The target is a glutaredoxin-like protein from Saccharomycetaceae.

Target sequence: MIQRVFSRSIHYSRPAQNLNNVRLTLFSKANCGLCTKAKTVLSSVLEEDKYKDKVQLNLIDIDSPNNKEWWDKYCFDIPVLHIENNKSGEISKIFHKMTESEVKDGIHEME

Starting nanobody, numbered sequentially along the chain: QLQLVESGGGLVQAGGSMRLSCAASGTISKYAVGWHRQAPGKQRELVARILDDDPTYDDSVKGRFTISRDNTKNTVYLQMNSLKVEDTAVYYCAASENSRIFSSRRFKYWGQGTQVTVSS

Predicted complex (target, then binder):
Amino acid sequence: MIQRVFSRSIHYSRPAQNLNNVRLTLFSKANCGLCTKAKTVLSSVLEEDKYKDKVQLNLIDIDSPNNKEWWDKYCFDIPVLHIENNKSGEISKIFHKMTESEVKDGIHEME
Amino acid sequence: QLQLVESGGGLVQAGGSMRLSCAASGTISKYAVGWHRQAPGKQRELVARILDDDPTYDDSVKGRFTISRDNTKNTVYLQMNSLKVEDTAVYYCAASENSRIFSSRRFKYWGQGTQVTVSS
């Protein structure tokens, strides 16, 4: 009887509740066509009810003066998406191009 | 079932070059193909992958290794330049279906491995 009040929402949202462990970081720069496409894909995924307000997205402009380390690492690879489990510290990466399906797969692999 | 066979490994001095080949039993154009390596006592790591003629590299090999694919020969190559002792490992060719995620857990078909030894 303890779960009776929200049993349906608990079953329906159990995979989504673990999404709080997933953090996304997109490394990009201005005037980058692939970066624009990646942002569009990520926006579409994160506007779906399952992911909205559960999966955090951080945007890093590698051309910013404070981001020299990231420029050194990724300047020839952008856009780069990090998909991180924030408890374990495990990171998966997607380079250059990405689809909604691939982003979703990466998120769920990390939850 | 896709079968993969690596060749080209051996002994090389630090600073030297070596080219590995991965021959596939069938069409590889629809797969992501990656080179992984496993040094003694270490976990296997993905060092280079090619998907849709778009190569991607781990930071440890960027600028030194080049992956390429010849779809007419069903063969993937790894050109290794400026080799370091740290590059010593068994190198495995592997293929995965339909994934841009850069992670070794995605690879389904594996070769037997070829030893690369870099001496100082």

Every structure and binding outcome here is a computational prediction, and none has been measured in the lab.

## I101Q

Ile101, in the nanobody's CDR3 loop, rests against the target's Ile94 and Asp105. What happens when it becomes glutamine?

Prediction: Affinity decreases in the model, and the starting design remains the baseline. The mutant cannot be placed reliably on the target. A polar amide is probably a poor partner for the hydrophobic side chain of target Ile94.

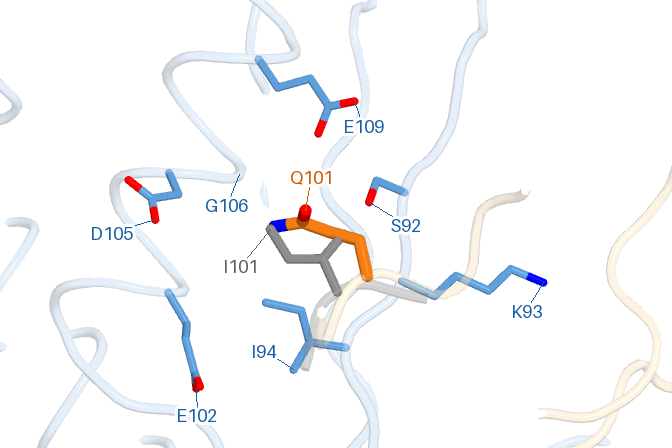
I101Q, with the old side chain in gray, the new one in orange, and target residues including Ile94 and Asp105 in blue. These views use one predicted model apiece and draw its polar contacts as dashes; the text follows the consensus of the predictions, so the two can differ.

## V33M

Val33, in the nanobody's CDR1, makes no consistent contact with the target. Does a longer methionine change anything?

Prediction: The mutation is neutral and is not kept. Met33 does not engage the target either, which probably explains the result.

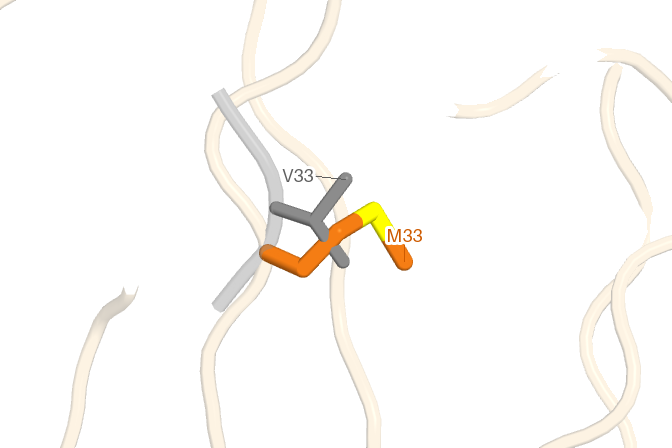
V33M, with no target residue near enough to show.

## F102Y

In CDR3, Phe102 lies against the target's Lys93 and Phe95 and forms a backbone-to-backbone hydrogen bond with that lysine. What does adding a hydroxyl to its ring do?

Prediction: The mutant is about as likely to bind, by the model, so phenylalanine stays. Tyr102 reproduces both the packing and the hydrogen bond, suggesting that the shared ring and backbone do the work.

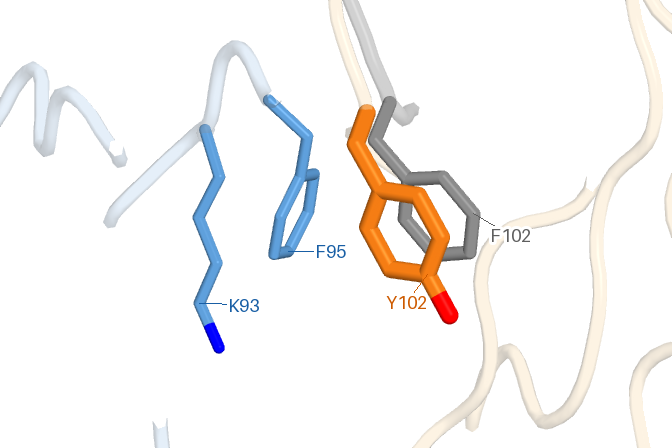
F102Y beside target Lys93 and Phe95.

## T56F

Thr56, in CDR2, touches Phe95 on a strand of the target. How does a phenylalanine fare opposite that ring?

Prediction: The mutation is deleterious, and the baseline is unchanged. No dependable binding arrangement emerges. Aromatic rings can pack well together, but there may be too little room for another one here.

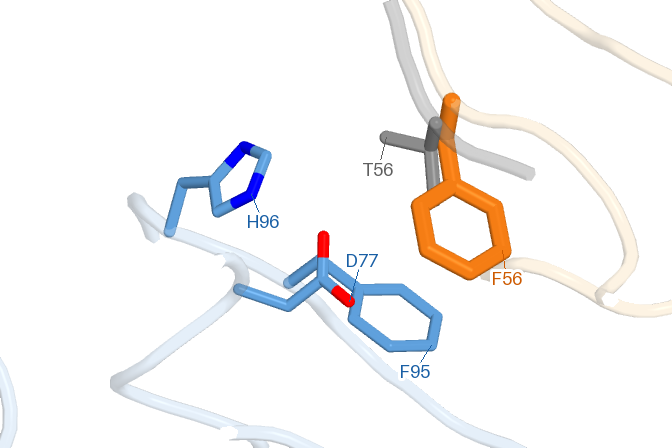
T56F with target Asp77, Phe95 and His96.

## I101F

Can phenylalanine stand in for the nanobody's Ile101 against target Ile94 and Asp105?

Prediction: Computed affinity is essentially unchanged, and isoleucine is retained. Phe101 still meets target Ile94, while its contact with the target helix shifts from Asp105 to Glu102 and Gly106. Taken with the glutamine mutant, this suggests that hydrophobic character matters more than exact shape in this baseline.

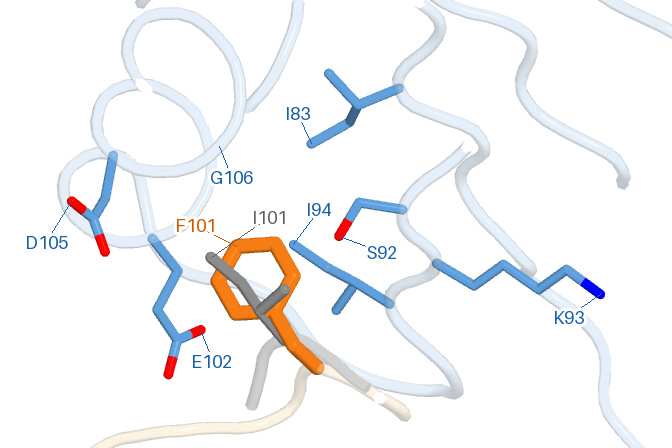
I101F among target residues including Ile94, Glu102, Asp105 and Gly106.

## R100K

Arg100, in CDR3, leans on the target's Lys97 and Glu102, and holds that glutamate through a salt bridge and a backbone hydrogen bond. Is lysine, with the same charge, equivalent?

Prediction: The mutant is less likely to bind, by the model, and is set aside. Its position on the target is uncertain. Positive charge alone seems insufficient, perhaps because lysine lacks arginine's reach and its flat, hydrogen-bonding guanidinium group.

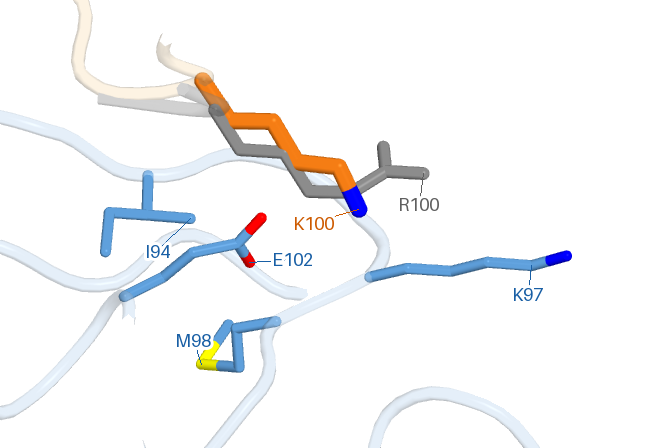
R100K with target Ile94, Lys97, Met98 and Glu102.

## T56V

Valine has nearly the shape of threonine, with a methyl in place of the hydroxyl. What does that swap do where the nanobody's Thr56 meets target Phe95?

Prediction: Modelled affinity increases greatly, and T56V joins the baseline. Val56 touches the same target ring, so the gain probably lies in the quality of the contact. Valine offers a fully nonpolar surface, avoids the cost of pulling a hydroxyl out of water, and adds none of phenylalanine's bulk.

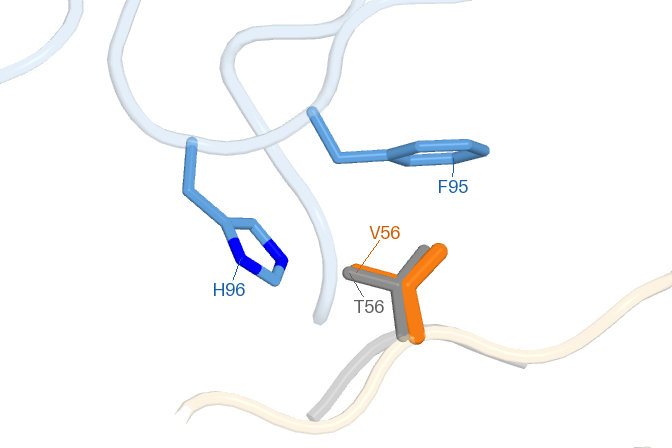
T56V next to target Phe95 and His96.

## K30S

Lys30, in CDR1, has no lasting contact with the target. Does trading it for a small, uncharged serine matter?

Prediction: The effect is neutral, so lysine remains. Ser30 also stays off the interface. In CDR3, Arg105 picks up packing against target Glu109 while Arg106 loses its salt bridge to that residue, with no evident net effect.

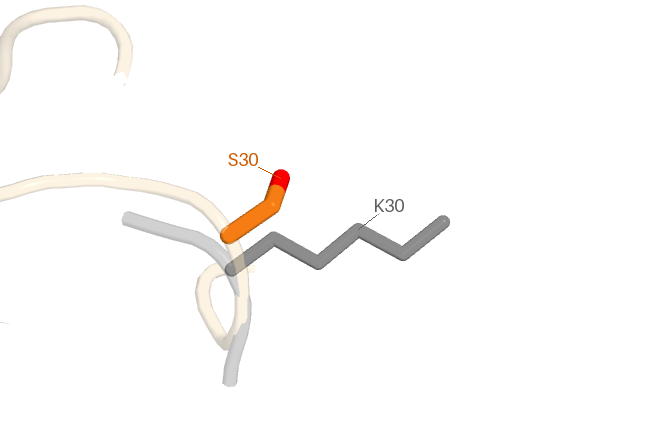
K30S, with no target residue within drawing range.

## D54H

Asp54, in CDR2, sits against His96 in a target loop and hydrogen-bonds to it. How does histidine do in its place?

Prediction: The mutation is strongly deleterious and is dropped. His54 still touches target His96, but its hydrogen bond goes to target Asp77. Elsewhere, nanobody Asp59 stops packing against target Lys73, and nanobody Arg105 gains packing with target Glu109. The likely lesson is that the new hydrogen bond cannot replace the pairing of a carboxylate with the target's histidine.

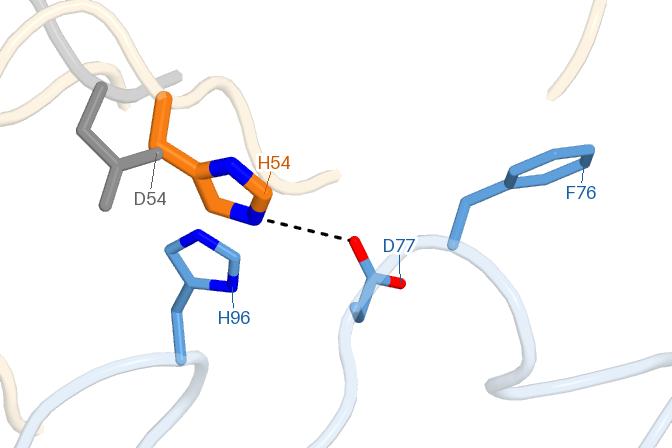
D54H with target Phe76, Asp77 and His96.

## V56Y

The nanobody's Val56 now supplies the CDR2 contact with target Phe95. What if it becomes tyrosine?

Prediction: Expected affinity decreases sharply, and valine keeps its place. The model finds no convincing complex. This echoes T56F and suggests that the site is too tight for an aromatic ring.

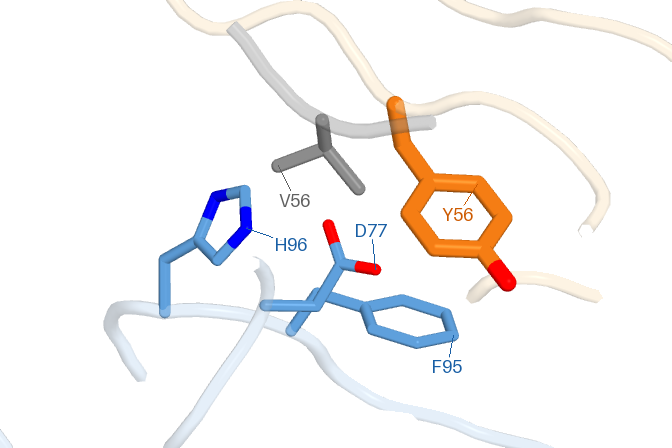
V56Y near target Asp77, Phe95 and His96.

## R100D

Nanobody Arg100 contacts target Lys97 and pairs with target Glu102. What follows from reversing its charge with aspartate?

Prediction: By the model, this mutant is far less likely to bind, so arginine stays. There is no trustworthy bound structure to inspect, but aspartate cannot form the salt bridge and probably repels target Glu102. Together with the lysine result, this points to a need for both arginine's charge and its shape.

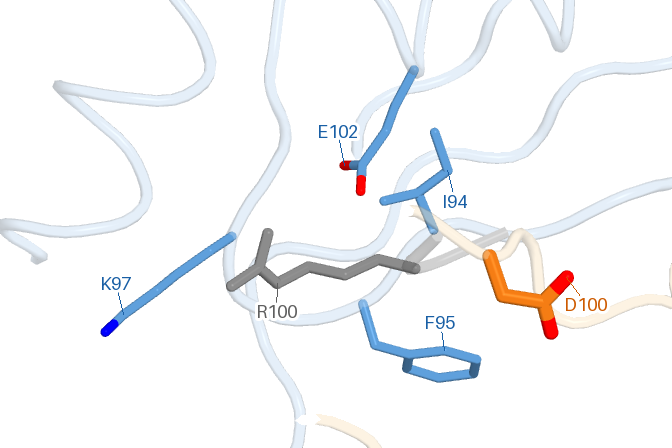
R100D with target Ile94, Phe95, Lys97 and Glu102.

## F107Y

Phe107 belongs to CDR3 but has no regular contact with the target. Does tyrosine make a difference here?

Prediction: The mutation is beneficial, and the baseline now carries T56V and F107Y. Tyr107 has no steady partner on the target either, so the contacts do not explain the gain. An effect on the shape of the loop is one possibility.

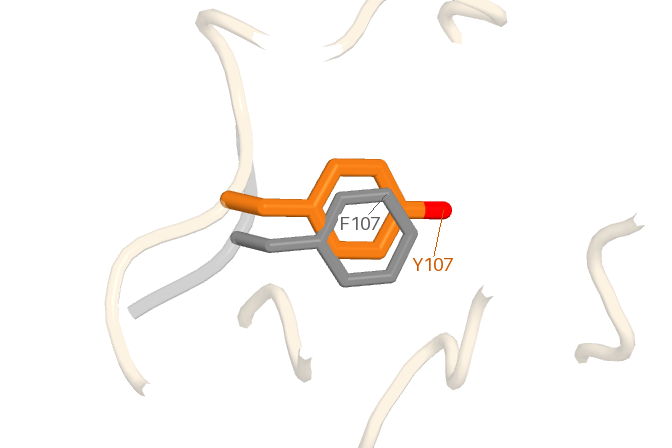
F107Y, with no target residue close enough to appear.

## D54F

Nanobody Asp54 both touches and hydrogen-bonds to target His96. How does a nonpolar phenylalanine ring compare?

Prediction: There is a large decrease in computed affinity, and the mutant is discarded. Phe54 lies against target His96, but the hydrogen bond is gone. Both replacements at this position keep the packing and lose that bond, which suggests that the polar interaction is what counts.

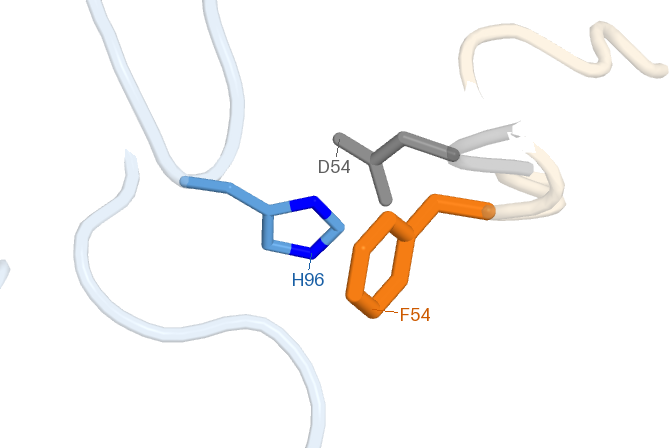
D54F beside target His96.

## R106P

In the current baseline, CDR3's Arg106 forms salt bridges with the target's Asp105 and Glu109 and also rests against the latter. What happens with a rigid, uncharged proline?

Prediction: The change is neutral and is not adopted. Pro106 makes no stable contact with the target, so the arginine's salt bridges appear dispensable. Charge pairs on a surface often contribute little, because water competes for both partners.

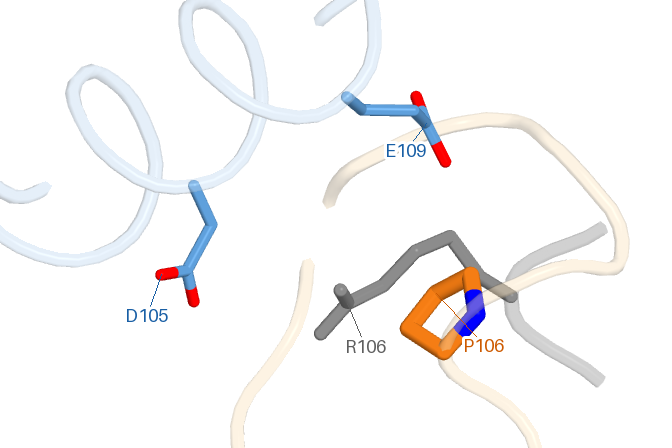
R106P with target Asp105 and Glu109.

## R106Y

What if the same nanobody arginine, paired with target Asp105 and Glu109, becomes tyrosine?

Prediction: Modelled affinity holds about level, leaving the baseline as it is. Tyr106 lies against target Glu109 without any salt bridge. With arginine, proline and tyrosine performing alike, this position seems to ask little of its side chain.

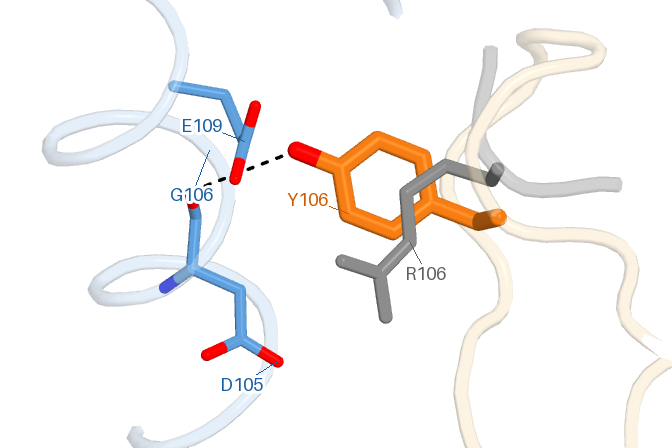
R106Y alongside target Asp105, Gly106 and Glu109.

## N98R

Asn98, in CDR3, only grazes the target's Glu102. What does a long, positively charged arginine do here?

Prediction: The mutant is more likely to bind, by the model, and N98R enters the baseline with T56V and F107Y. Arg98 makes no persistent target contact. Salt bridges are also lost between nanobody Asp59 and target Lys73, and between nanobody Arg106 and target Asp105. The contacts leave the gain unexplained, though longer-range attraction to the target's acidic helix might contribute.

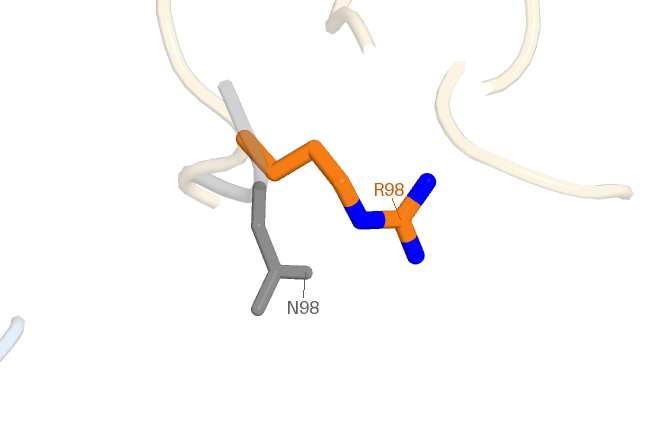
N98R, with no target residue near enough to be drawn.

## I101F in a different baseline

Nanobody Ile101 now touches the target's Ile94, Glu102 and Asp105. How does phenylalanine fare with T56V, N98R and F107Y present?

Prediction: This time the mutation is strongly deleterious, and isoleucine stays. Phe101 meets target Ile94, Glu102 and Gly106 as before, but its CDR3 neighbors give up contacts. Arg100 loses its backbone hydrogen bond to target Glu102, Phe102 its packing with target Lys93, and Arg105 its hydrogen bond to the backbone of target Glu109.

Nanobody Asp54 regains packing with target His96, and nanobody Asp59 its salt bridge with target Lys73, apparently without making up the difference. The larger ring may disturb a loop that now fits more closely. A mutation that is neutral in one baseline can be costly in another.

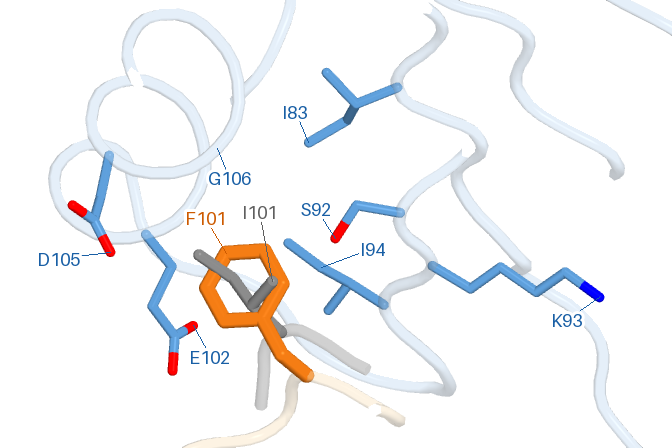
I101F with target residues including Lys93, Ile94, Glu102, Asp105 and Gly106.

## What the target wants

The best design combines T56V, N98R and F107Y. Its predicted affinity is far higher than that of the starting nanobody, and its interface is modelled with confidence.

Final sequence: QLQLVESGGGLVQAGGSMRLSCAASGTISKYAVGWHRQAPGKQRELVARILDDDPVYDDSVKGRFTISRDNTKNTVYLQMNSLKVEDTAVYYCAASERSRIFSSRRYKYWGQGTQVTVSS

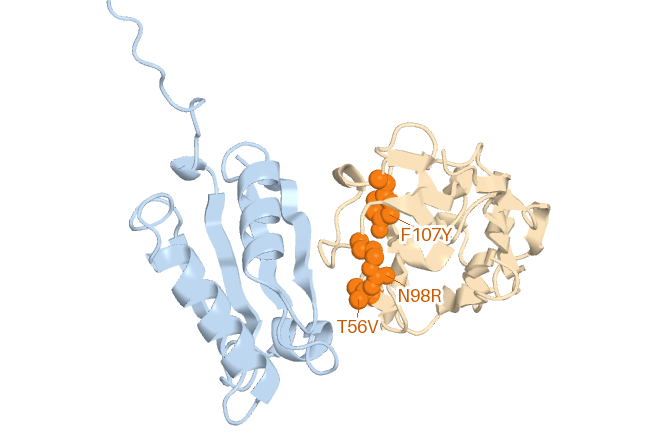
The final complex, with the target in pale blue, the nanobody in pale orange, and the side chains changed by T56V, N98R and F107Y as orange spheres.

The predictions favor well-fitted hydrophobic side chains along the target strand from Lys93 to Phe95. On the nanobody, that means a compact valine at 56, isoleucine at 101, and phenylalanine or tyrosine at 102, whose backbone pairs with the strand.

Around that patch, they favor specific polar partners: nanobody Asp54 for target His96, and nanobody Arg100 for target Glu102. The framework's Asp59 and Lys62 meet the target's Lys73 and Asp77 region, and CDR3's Arg105 reaches target Glu90 and Glu109, though no mutant tests their importance. Nanobody Arg98 and Tyr107 are favored without any steady target contact, while positions 30, 33 and 106 tolerate the replacements tried.

By the model, the things to avoid in the binder are aromatic rings at 56, histidine or phenylalanine at 54, lysine or aspartate at 100, and glutamine at 101. Phenylalanine at 101 joins them once the rest of the final design is in place.